Reading a repair enzyme's surface, one replacement at a time

The most striking feature of this site is a phenylalanine on a strand of the target, a large greasy ring in a stretch of protein that can also pair, backbone to backbone, with a strand from a partner. The target is methylated-DNA--[protein]-cysteine S-methyltransferase, a DNA repair protein that takes alkyl groups from damaged bases onto one of its own cysteines. The binder is a 94-residue minibinder. Both the structures and the verdicts here are computed: a structure prediction model's view of the interface, not a laboratory assay, decides each label.

Target sequence: MALDMHPSETYARLSERSADYHRMAVALDWLAERWQERPSLEEAAEAVGLSPFHFQRTFTRWAGVSPKTFVSAIAHAEARRSLEAGASVLDAAYDAGLSGPSRLHDLFIAQEAATPGEVRRRGAGMTLTYGWAPTPFGRGLFVMAERGLAGLAFSDGDDAATYDDMHRRFPAADWVRDDEAAGQTAVHAFAGGQGPLPIVLIGSPFHIQVWKALLRIPTGATSTYGQVAEWAGKPRAYQATGGAIGANPISLLIPCHRAIAKDGRLTGYHWGLARKAAMLGLEAVQAAG

Starting binder sequence: MTLIGVFQARSKDFEFVLIIDSKTGTVEYHFVKRKGGRLFKGKIKFKNEPINPKKVREELKKEAEKNGLYLDEKLLDYIEEKVEAFLEYVEKYK

Predicted starting complex, target first:
Amino acid sequence: MALDMHPSETYARLSERSADYHRMAVALDWLAERWQERPSLEEAAEAVGLSPFHFQRTFTRWAGVSPKTFVSAIAHAEARRSLEAGASVLDAAYDAGLSGPSRLHDLFIAQEAATPGEVRRRGAGMTLTYGWAPTPFGRGLFVMAERGLAGLAFSDGDDAATYDDMHRRFPAADWVRDDEAAGQTAVHAFAGGQGPLPIVLIGSPFHIQVWKALLRIPTGATSTYGQVAEWAGKPRAYQATGGAIGANPISLLIPCHRAIAKDGRLTGYHWGLARKAAMLGLEAVQAAG
Amino acid sequence: MTLIGVFQARSKDFEFVLIIDSKTGTVEYHFVKRKGGRLFKGKIKFKNEPINPKKVREELKKEAEKNGLYLDEKLLDYIEEKVEAFLEYVEKYK
Repeated sequence: MALDMHPSETYARLSERSADYHRMAVALDWLAERWQERPSLEEAAEAVGLSPFHFQRTFTRWAGVSPKTFVSAIAHAEARRSLEAGASVLDAAYDAGLSGPSRLHDLFIAQEAATPGEVRRRGAGMTLTYGWAPTPFGRGLFVMAERGLAGLAFSDGDDAATYDDMHRRFPAADWVRDDEAAGQTAVHAFAGGQGPLPIVLIGSPFHIQVWKALLRIPTGATSTYGQVAEWAGKPRAYQATGGAIGANPISLLIPCHRAIAKDGRLTGYHWGLARKAAMLGLEAVQAAG
Repeated sequence: MTLIGVFQARSKDFEFVLIIDSKTGTVEYHFVKRKGGRLFKGKIKFKNEPINPKKVREELKKEAEKNGLYLDEKLLDYIEEKVEAFLEYVEKYK
């Protein structure tokens, strides 16, 4: 991967990629609503009024592959999922090169089980550092605790709503803004940083079991809400499992986007279906290489 | 408080996820072929003894062979190193 680049240069590339995500988001949202139909991203661009030539260039810069390759990777990943029951398939029709999409780091997780009341009170006496930084999936809000990242959320222009959503999780804490610290975390997480990423998870015992279950799903794969519920120890607890997935405080790194409906539709993502589609598509491209 | 390590690695033919729980002394593993889509999974439990990176390495090699999968020595070295790094983290923060 990345050579030894100055952090400001990698931040600049991440910022450009973040802007490209926002330019592509409307088309990705259109695709996400029609996920199981496998429409082309060219159809998505046309439907939302984007120039085909400009779309092709911007998408390729953002994704590292053409729109056709992106959709083909999704289709191939869906075929893999169907074949997990024991059949083998030659992947002769697809050879996508990976370029520049984010990778999952090793995670060192400090987790604590707590009641909702204990979580709300746990912020008393704590200082949480928060800040805004670019990500491959748009503008991100990073919340850092002493032991590591405690929150990752996204904004589509309403920063106050994103902040309020995260603030409700630790309302008794002292929240201090530091966008430079957020930028350093973003570069570490998304732009070739070295070493494990420390994170902090606090939630009910069931929430923690659901979040741990999601960690079993590797990059490029998906699972159903029912399977996640089963792994979390409460089979058939679909509504409660969906609630726990939506309560995930650390988007992407705890991969709630990898849980999908049994019929293959993209449903229910706290930070929008365009982001779920973007994440799943980039991961499918990575897995195909 | 529970300290958890999560590692994802890939080879030419496989990806895997390794989840280490310091409190229960368990190492979960999930393997996915990059082509062909077959998954196998399991858990190594270290009862009354600390998690041992060499034993994790040996057990993963054995379980992969049972499932018709070969883990080359570079991947096994990488896995052992990741388990060691996590155990150092646990010592630092316990």

That phenylalanine is the target's F108. In the starting model, the binder's F7, F86 and Y89 all rest against it. The binder's first strand runs alongside the target's, with T2, I4 and V6 pairing with Q111, I109 and L107. Nearby, binder K82 forms a salt bridge with target D106. Further along, binder I19, E28 and H30 meet the target's R216, V17 sits on P218, Q8 reaches T219, and R10 and R34 reach the target's last few residues, Q286 to G289.

The first step is F to A at position 86, on the binder's second helix, where the phenylalanine lies against target F108. This replacement is predicted to destabilize the complex severely, and the running best stays as it is. The model no longer places residue 86 with any confidence. Alanine is probably too small to fill the space beside F108 that the aromatic ring occupied.

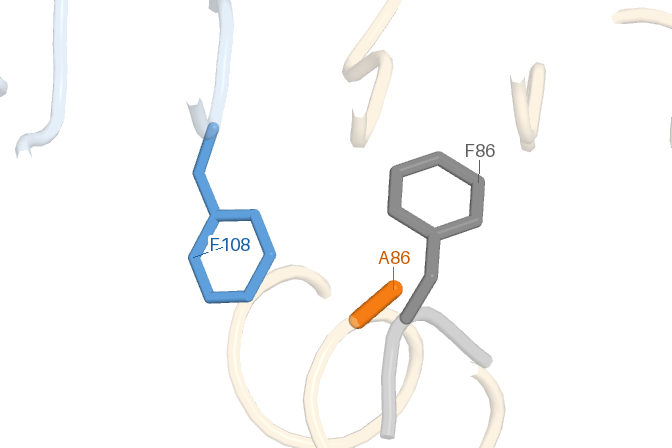
Close-up of F86A, with the old side chain in gray, the new one in orange and target residue F108 in blue. Each close-up shows one of several predicted models, with close polar atoms joined by dashes; some don't hold up in repeat predictions, and the text doesn't count them.

Next come two replacements together: D to Y at position 21, on strand 2, and R to F at position 34, in a loop. D21 makes a salt bridge with target K212, while R34 hydrogen-bonds to the backbone of A287 and G289. The modelled interface deteriorates, so neither is kept. Y21 still touches K212 but has no charge to offer it, and F34 turns to R80 instead of the target's tail. Losing both polar links is a likely reason, though the pair can't be separated.

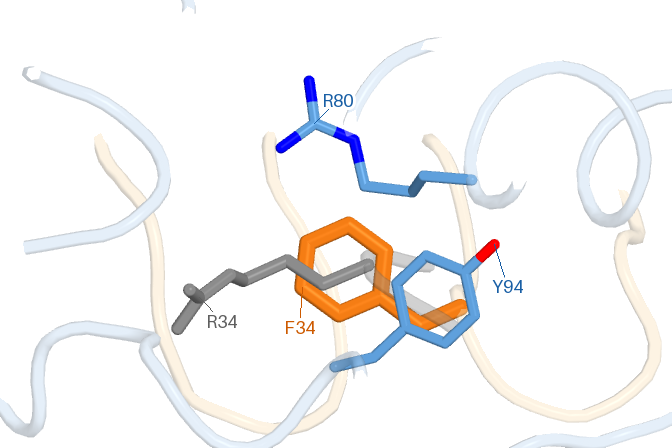
Close-up of R34F, with target residues R80 and Y94 drawn.

At position 30, on strand 3, H becomes F. The histidine rests on target R216. This single replacement is predicted to be very helpful, and it is carried forward into the running best. F30 still sits on R216, and the whole pose shifts, with binder R10 now pairing with S99 through its backbone. A larger aromatic face probably suits the long arginine side chain better than histidine does.

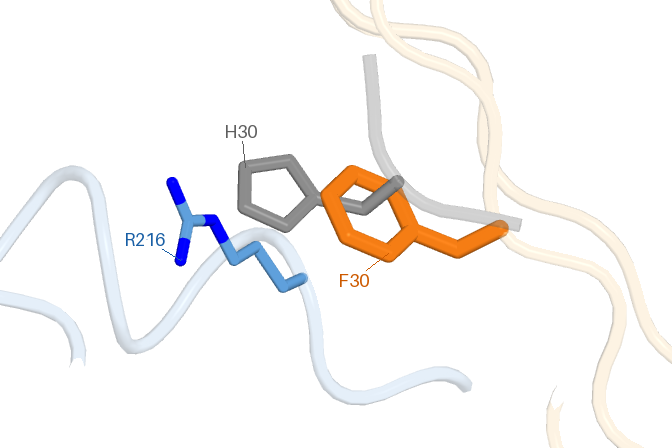
Close-up of H30F, with target residue R216 drawn.

The following step takes K to M at position 35, a loop residue whose lysine comes only marginally near target R80. It is predicted to be harmful, and it is dropped. M35 makes little more of its surroundings, grazing H76 and R80, so its own contacts don't explain the result. Elsewhere, binder R10 loses its hydrogen bond to the backbone of A287 and one of its links to S99, which may contribute.

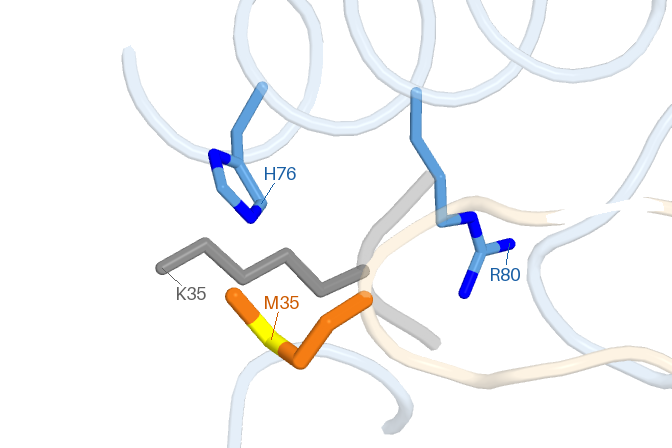
Close-up of K35M, with target residues H76 and R80 drawn.

Two leucines then arrive together: I to L at position 4, on strand 1, and E to L at position 15, on strand 2. I4 pairs with target I109 and packs against it; E15 lies on P218. The modelled interface improves, and both replacements join the running best. L4 keeps the pairing and also reaches K212, while L15 covers P218 and G220. Swapping a charged side chain for a greasy one beside proline plausibly helps, but the two changes share the credit.

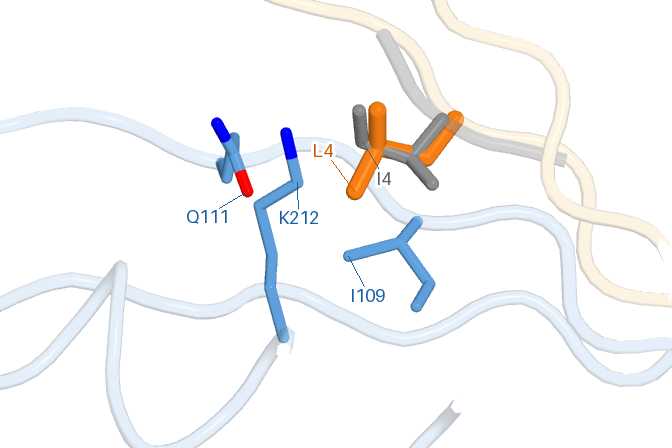
Close-up of I4L, with target residues I109, Q111 and K212 drawn.

Still on strand 1, V becomes T at position 6 and Q becomes R at position 8. V6 pairs with target L107 and packs on L215, while Q8 hydrogen-bonds to T219. Together they are predicted to be very harmful, and the running best is unchanged. Neither new residue is placed reliably. Threonine is more polar than valine, which may suit L215 poorly, but nothing here tells its effect from that of R8.

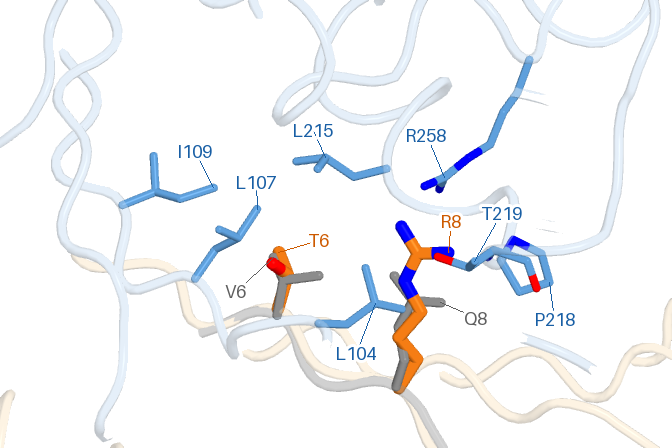
Close-up of Q8R and V6T, with target residues L104, L107, I109, L215, P218, T219 and R258 drawn.

Another pair tries R to Y at position 34 and Y to L at position 89, on helix 2. In the running best, R34 has a salt bridge with target D91 and a hydrogen bond to the backbone of A287; Y89 packs against F108. The complex is predicted to be strongly destabilized, and both are discarded. The model can't settle either residue. One change removes a positive charge facing D91 and the other an aromatic ring facing F108, so either or both could be to blame.

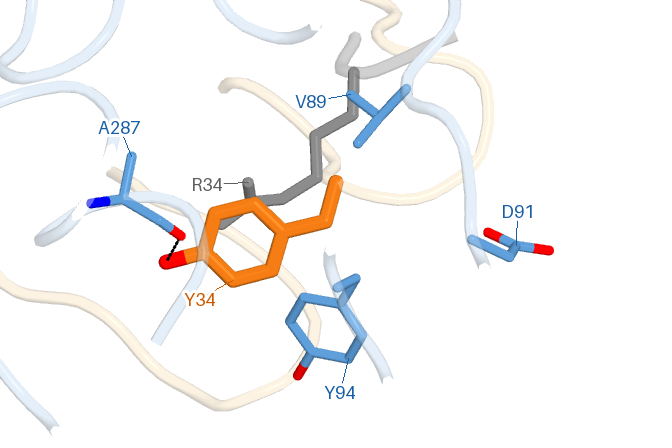
Close-up of R34Y, with target residues V89, D91, Y94 and A287 drawn.

Positions 8 and 10 change next, Q to D and R to K. Q8 hydrogen-bonds to target T219, and R10 hydrogen-bonds to the backbone of Q286 while packing on A287 and G289. As a pair they are predicted to stabilize the complex, and they enter the running best. D8 now makes a salt bridge with target R103, keeps a hydrogen bond to T219 and pairs with S102; K10 pairs with G100 and still reaches Q286. An acid facing an arginine is a natural match, though K10 may deserve part of the gain.

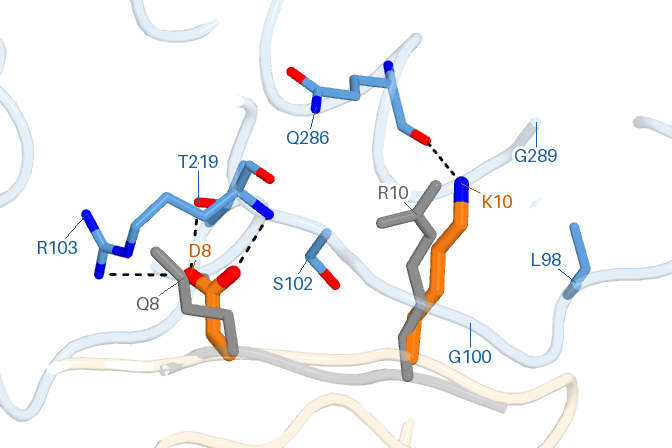
Close-up of R10K and Q8D, with target residues L98, G100, S102, R103, T219, Q286 and G289 drawn.

Tyrosine is then placed at two strand 1 positions, T to Y at 2 and D to Y at 8. T2 pairs with target Q111; D8 holds R103, S102 and T219 as just described. The modelled interface deteriorates sharply, and the running best stands. Y2 keeps its pairing with Q111, but Y8 leaves R103 and S102 for P218 and the backbone of L215. The lost salt bridge is a reasonable suspect.

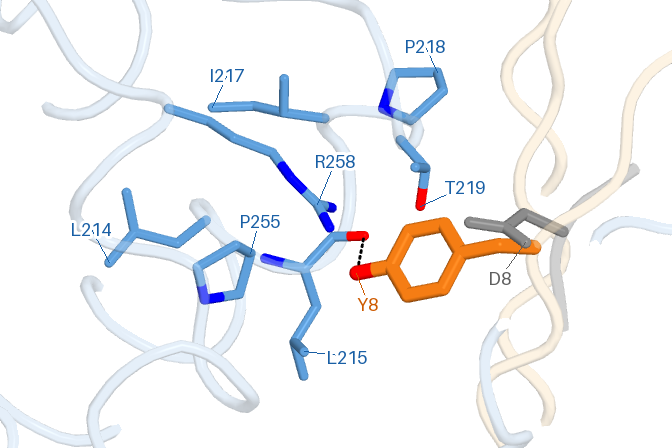
Close-up of D8Y, with target residues L214, L215, I217, P218, T219, P255 and R258 drawn.

Position 2 is revisited with T to M, alongside R to S at position 38, on strand 4. T2 pairs with Q111 and packs on it, while R38 has only a passing brush with target S82. The pair is predicted to be harmless, neither gain nor loss, and is not carried forward. M2 keeps the same contacts with Q111, and S38 has no lasting one. With the strand pairing intact, little of substance seems to change.

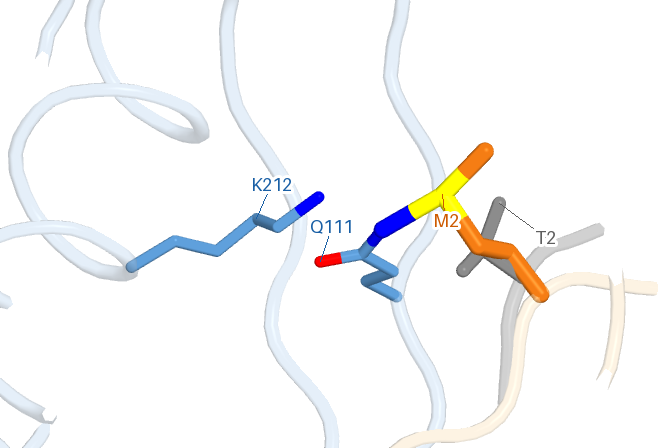
Close-up of T2M, with target residues Q111 and K212 drawn.

At the binder's very first residue, M becomes I. M1 packs on target E112. The prediction barely moves, and the running best is kept. I1 covers A110 as well as E112, while a few contacts elsewhere disappear, including the hydrogen bond from binder Y93 to R147. One greasy side chain has replaced another of similar size, which fits the flat result.

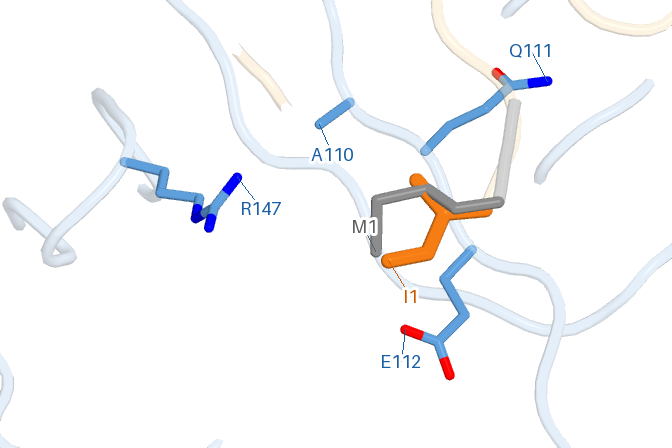
Close-up of M1I, with target residues A110, Q111, E112 and R147 drawn.

Now L goes to E at position 4, together with G to D at position 37, on strand 4. L4 pairs with target I109 and packs on Q111 and K212; G37 only skims R80 and S82. This combination is predicted to be harmful, and it goes no further. E4 gains a salt bridge with K212 and still pairs with I109, yet D8 loses its pairing with S102. A new charge pair evidently doesn't make up for whatever is lost, and D37 may share the blame.

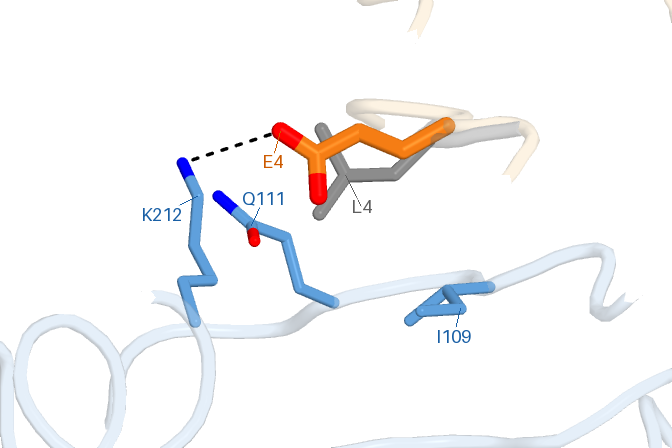
Close-up of L4E, with target residues I109, Q111 and K212 drawn.

On helix 2, K is exchanged for R at position 82, where the lysine makes a salt bridge with target D106. No real change is predicted, so the running best remains. R82 packs on D106 and keeps the salt bridge. Both side chains are long and positively charged, which probably explains why the swap is tolerated.

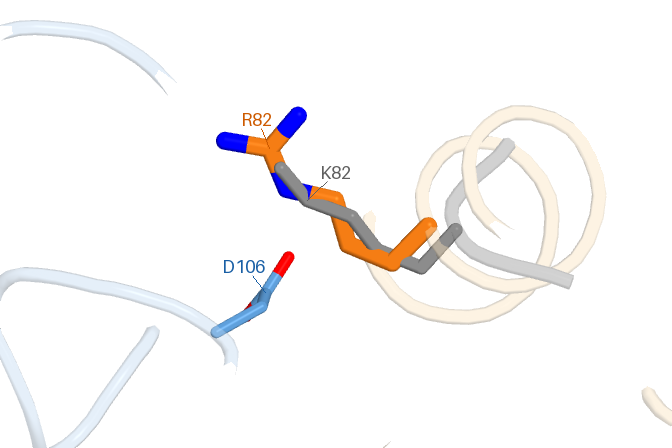
Close-up of K82R, with target residue D106 drawn.

Two positions seen earlier change again, L to M at 15 and R to L at 34. L15 covers target P218 and G220, and R34 hydrogen-bonds to the backbone of A287. The complex is predicted to be destabilized, and both replacements are set aside. M15 holds on to P218 only, and L34 moves to R80. Leucine can't form the hydrogen bond that arginine made, which may matter, but M15 changes at the same time.

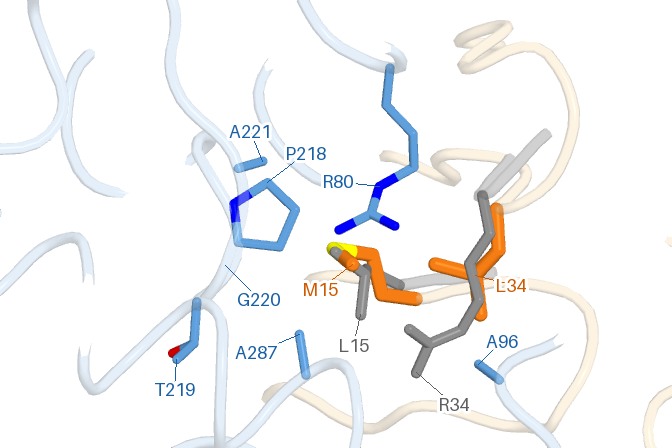
Close-up of L15M and R34L, with target residues R80, A96, P218, T219, G220, A221 and A287 drawn.

Two glycines become glutamates, G to E at position 5, on strand 1, and G to E at position 36, in a loop. G5 lies close to target L107 and F108 with little contact, and the backbone of G36 hydrogen-bonds to S82. The pair is predicted to be severely harmful, and the running best is untouched. Neither glutamate is placed with confidence. A long charged side chain where there was none may simply not fit, though which site matters more is unknown.

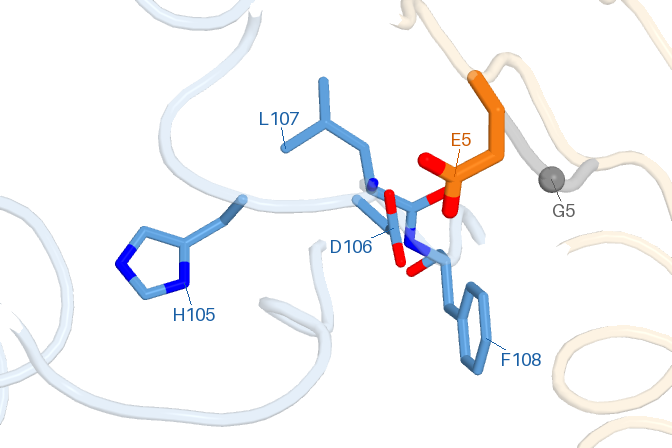
Close-up of G5E, with target residues H105, D106, L107 and F108 drawn.

Position 8 is tested alone with D to W. D8 makes the salt bridge with target R103, pairs with S102 and hydrogen-bonds to T219. The modelled interface gets far worse, and D8 stays. W8 keeps none of these contacts and hydrogen-bonds only to the backbone of L104, while binder K10 loses its pairing with G100. A bulky, uncharged ring can't replace the acid's attraction to R103, a likely part of the loss.

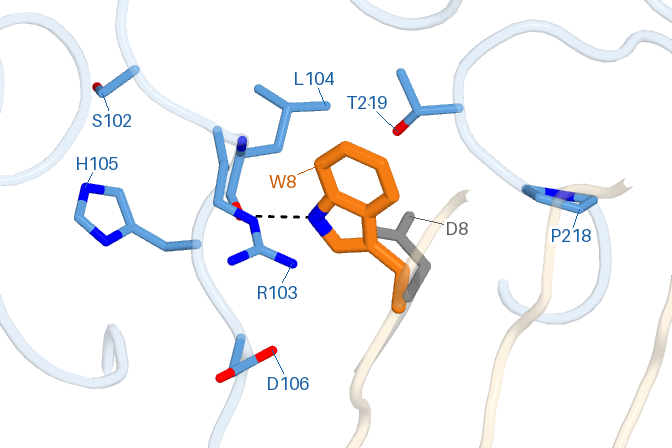
Close-up of D8W, with target residues S102, R103, L104, H105, D106, P218 and T219 drawn.

The overall best is therefore the design carrying I4L, Q8D, R10K, E15L and H30F, and its modelled interface is far better than that of the starting binder.

Best binder sequence: MTLLGVFDAKSKDFLFVLIIDSKTGTVEYFFVKRKGGRLFKGKIKFKNEPINPKKVREELKKEAEKNGLYLDEKLLDYIEEKVEAFLEYVEKYK

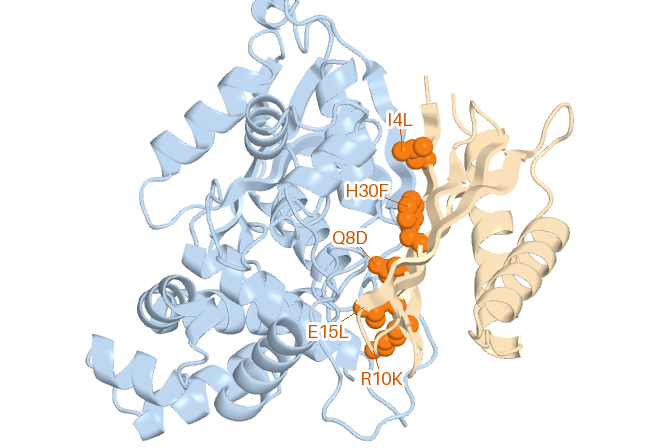
The whole final complex, with the target in pale blue, the binder in pale orange and the side chains that differ from the start as orange spheres.

What does this target want from a binder? The predictions favor a first strand that pairs with L107, I109 and Q111, with greasy side chains at positions 4 and 6. Leucine does well at 4 and glutamate poorly, though each was tried with a partner, as was threonine at 6. Against F108 they favor a large aromatic at 86, the clearest requirement on the helix; Y89 probably helps too, but was never tested alone.

Beside R216, phenylalanine at 30 is strongly preferred to histidine. Facing R103, position 8 favors a small acid: tryptophan alone is very harmful there, and arginine and tyrosine fare badly in company. Lysine at 10 came in with that acid, so its own worth is open. Leucine at 15 looks suited to P218 and G220, with the same caution.

Near the target's tail, arginine at 34 seems worth keeping, since phenylalanine, tyrosine and leucine all appear in losing pairs. Position 82 wants a positive charge for D106, and lysine or arginine will do. Positions 1 and 2 are more forgiving, with methionine or isoleucine at 1 and threonine or methionine at 2 predicted to be about equal. What the predictions advise against is shrinking the aromatic at 86, putting a bulky ring at 8, and, more tentatively, adding charged side chains at glycines 5 and 36.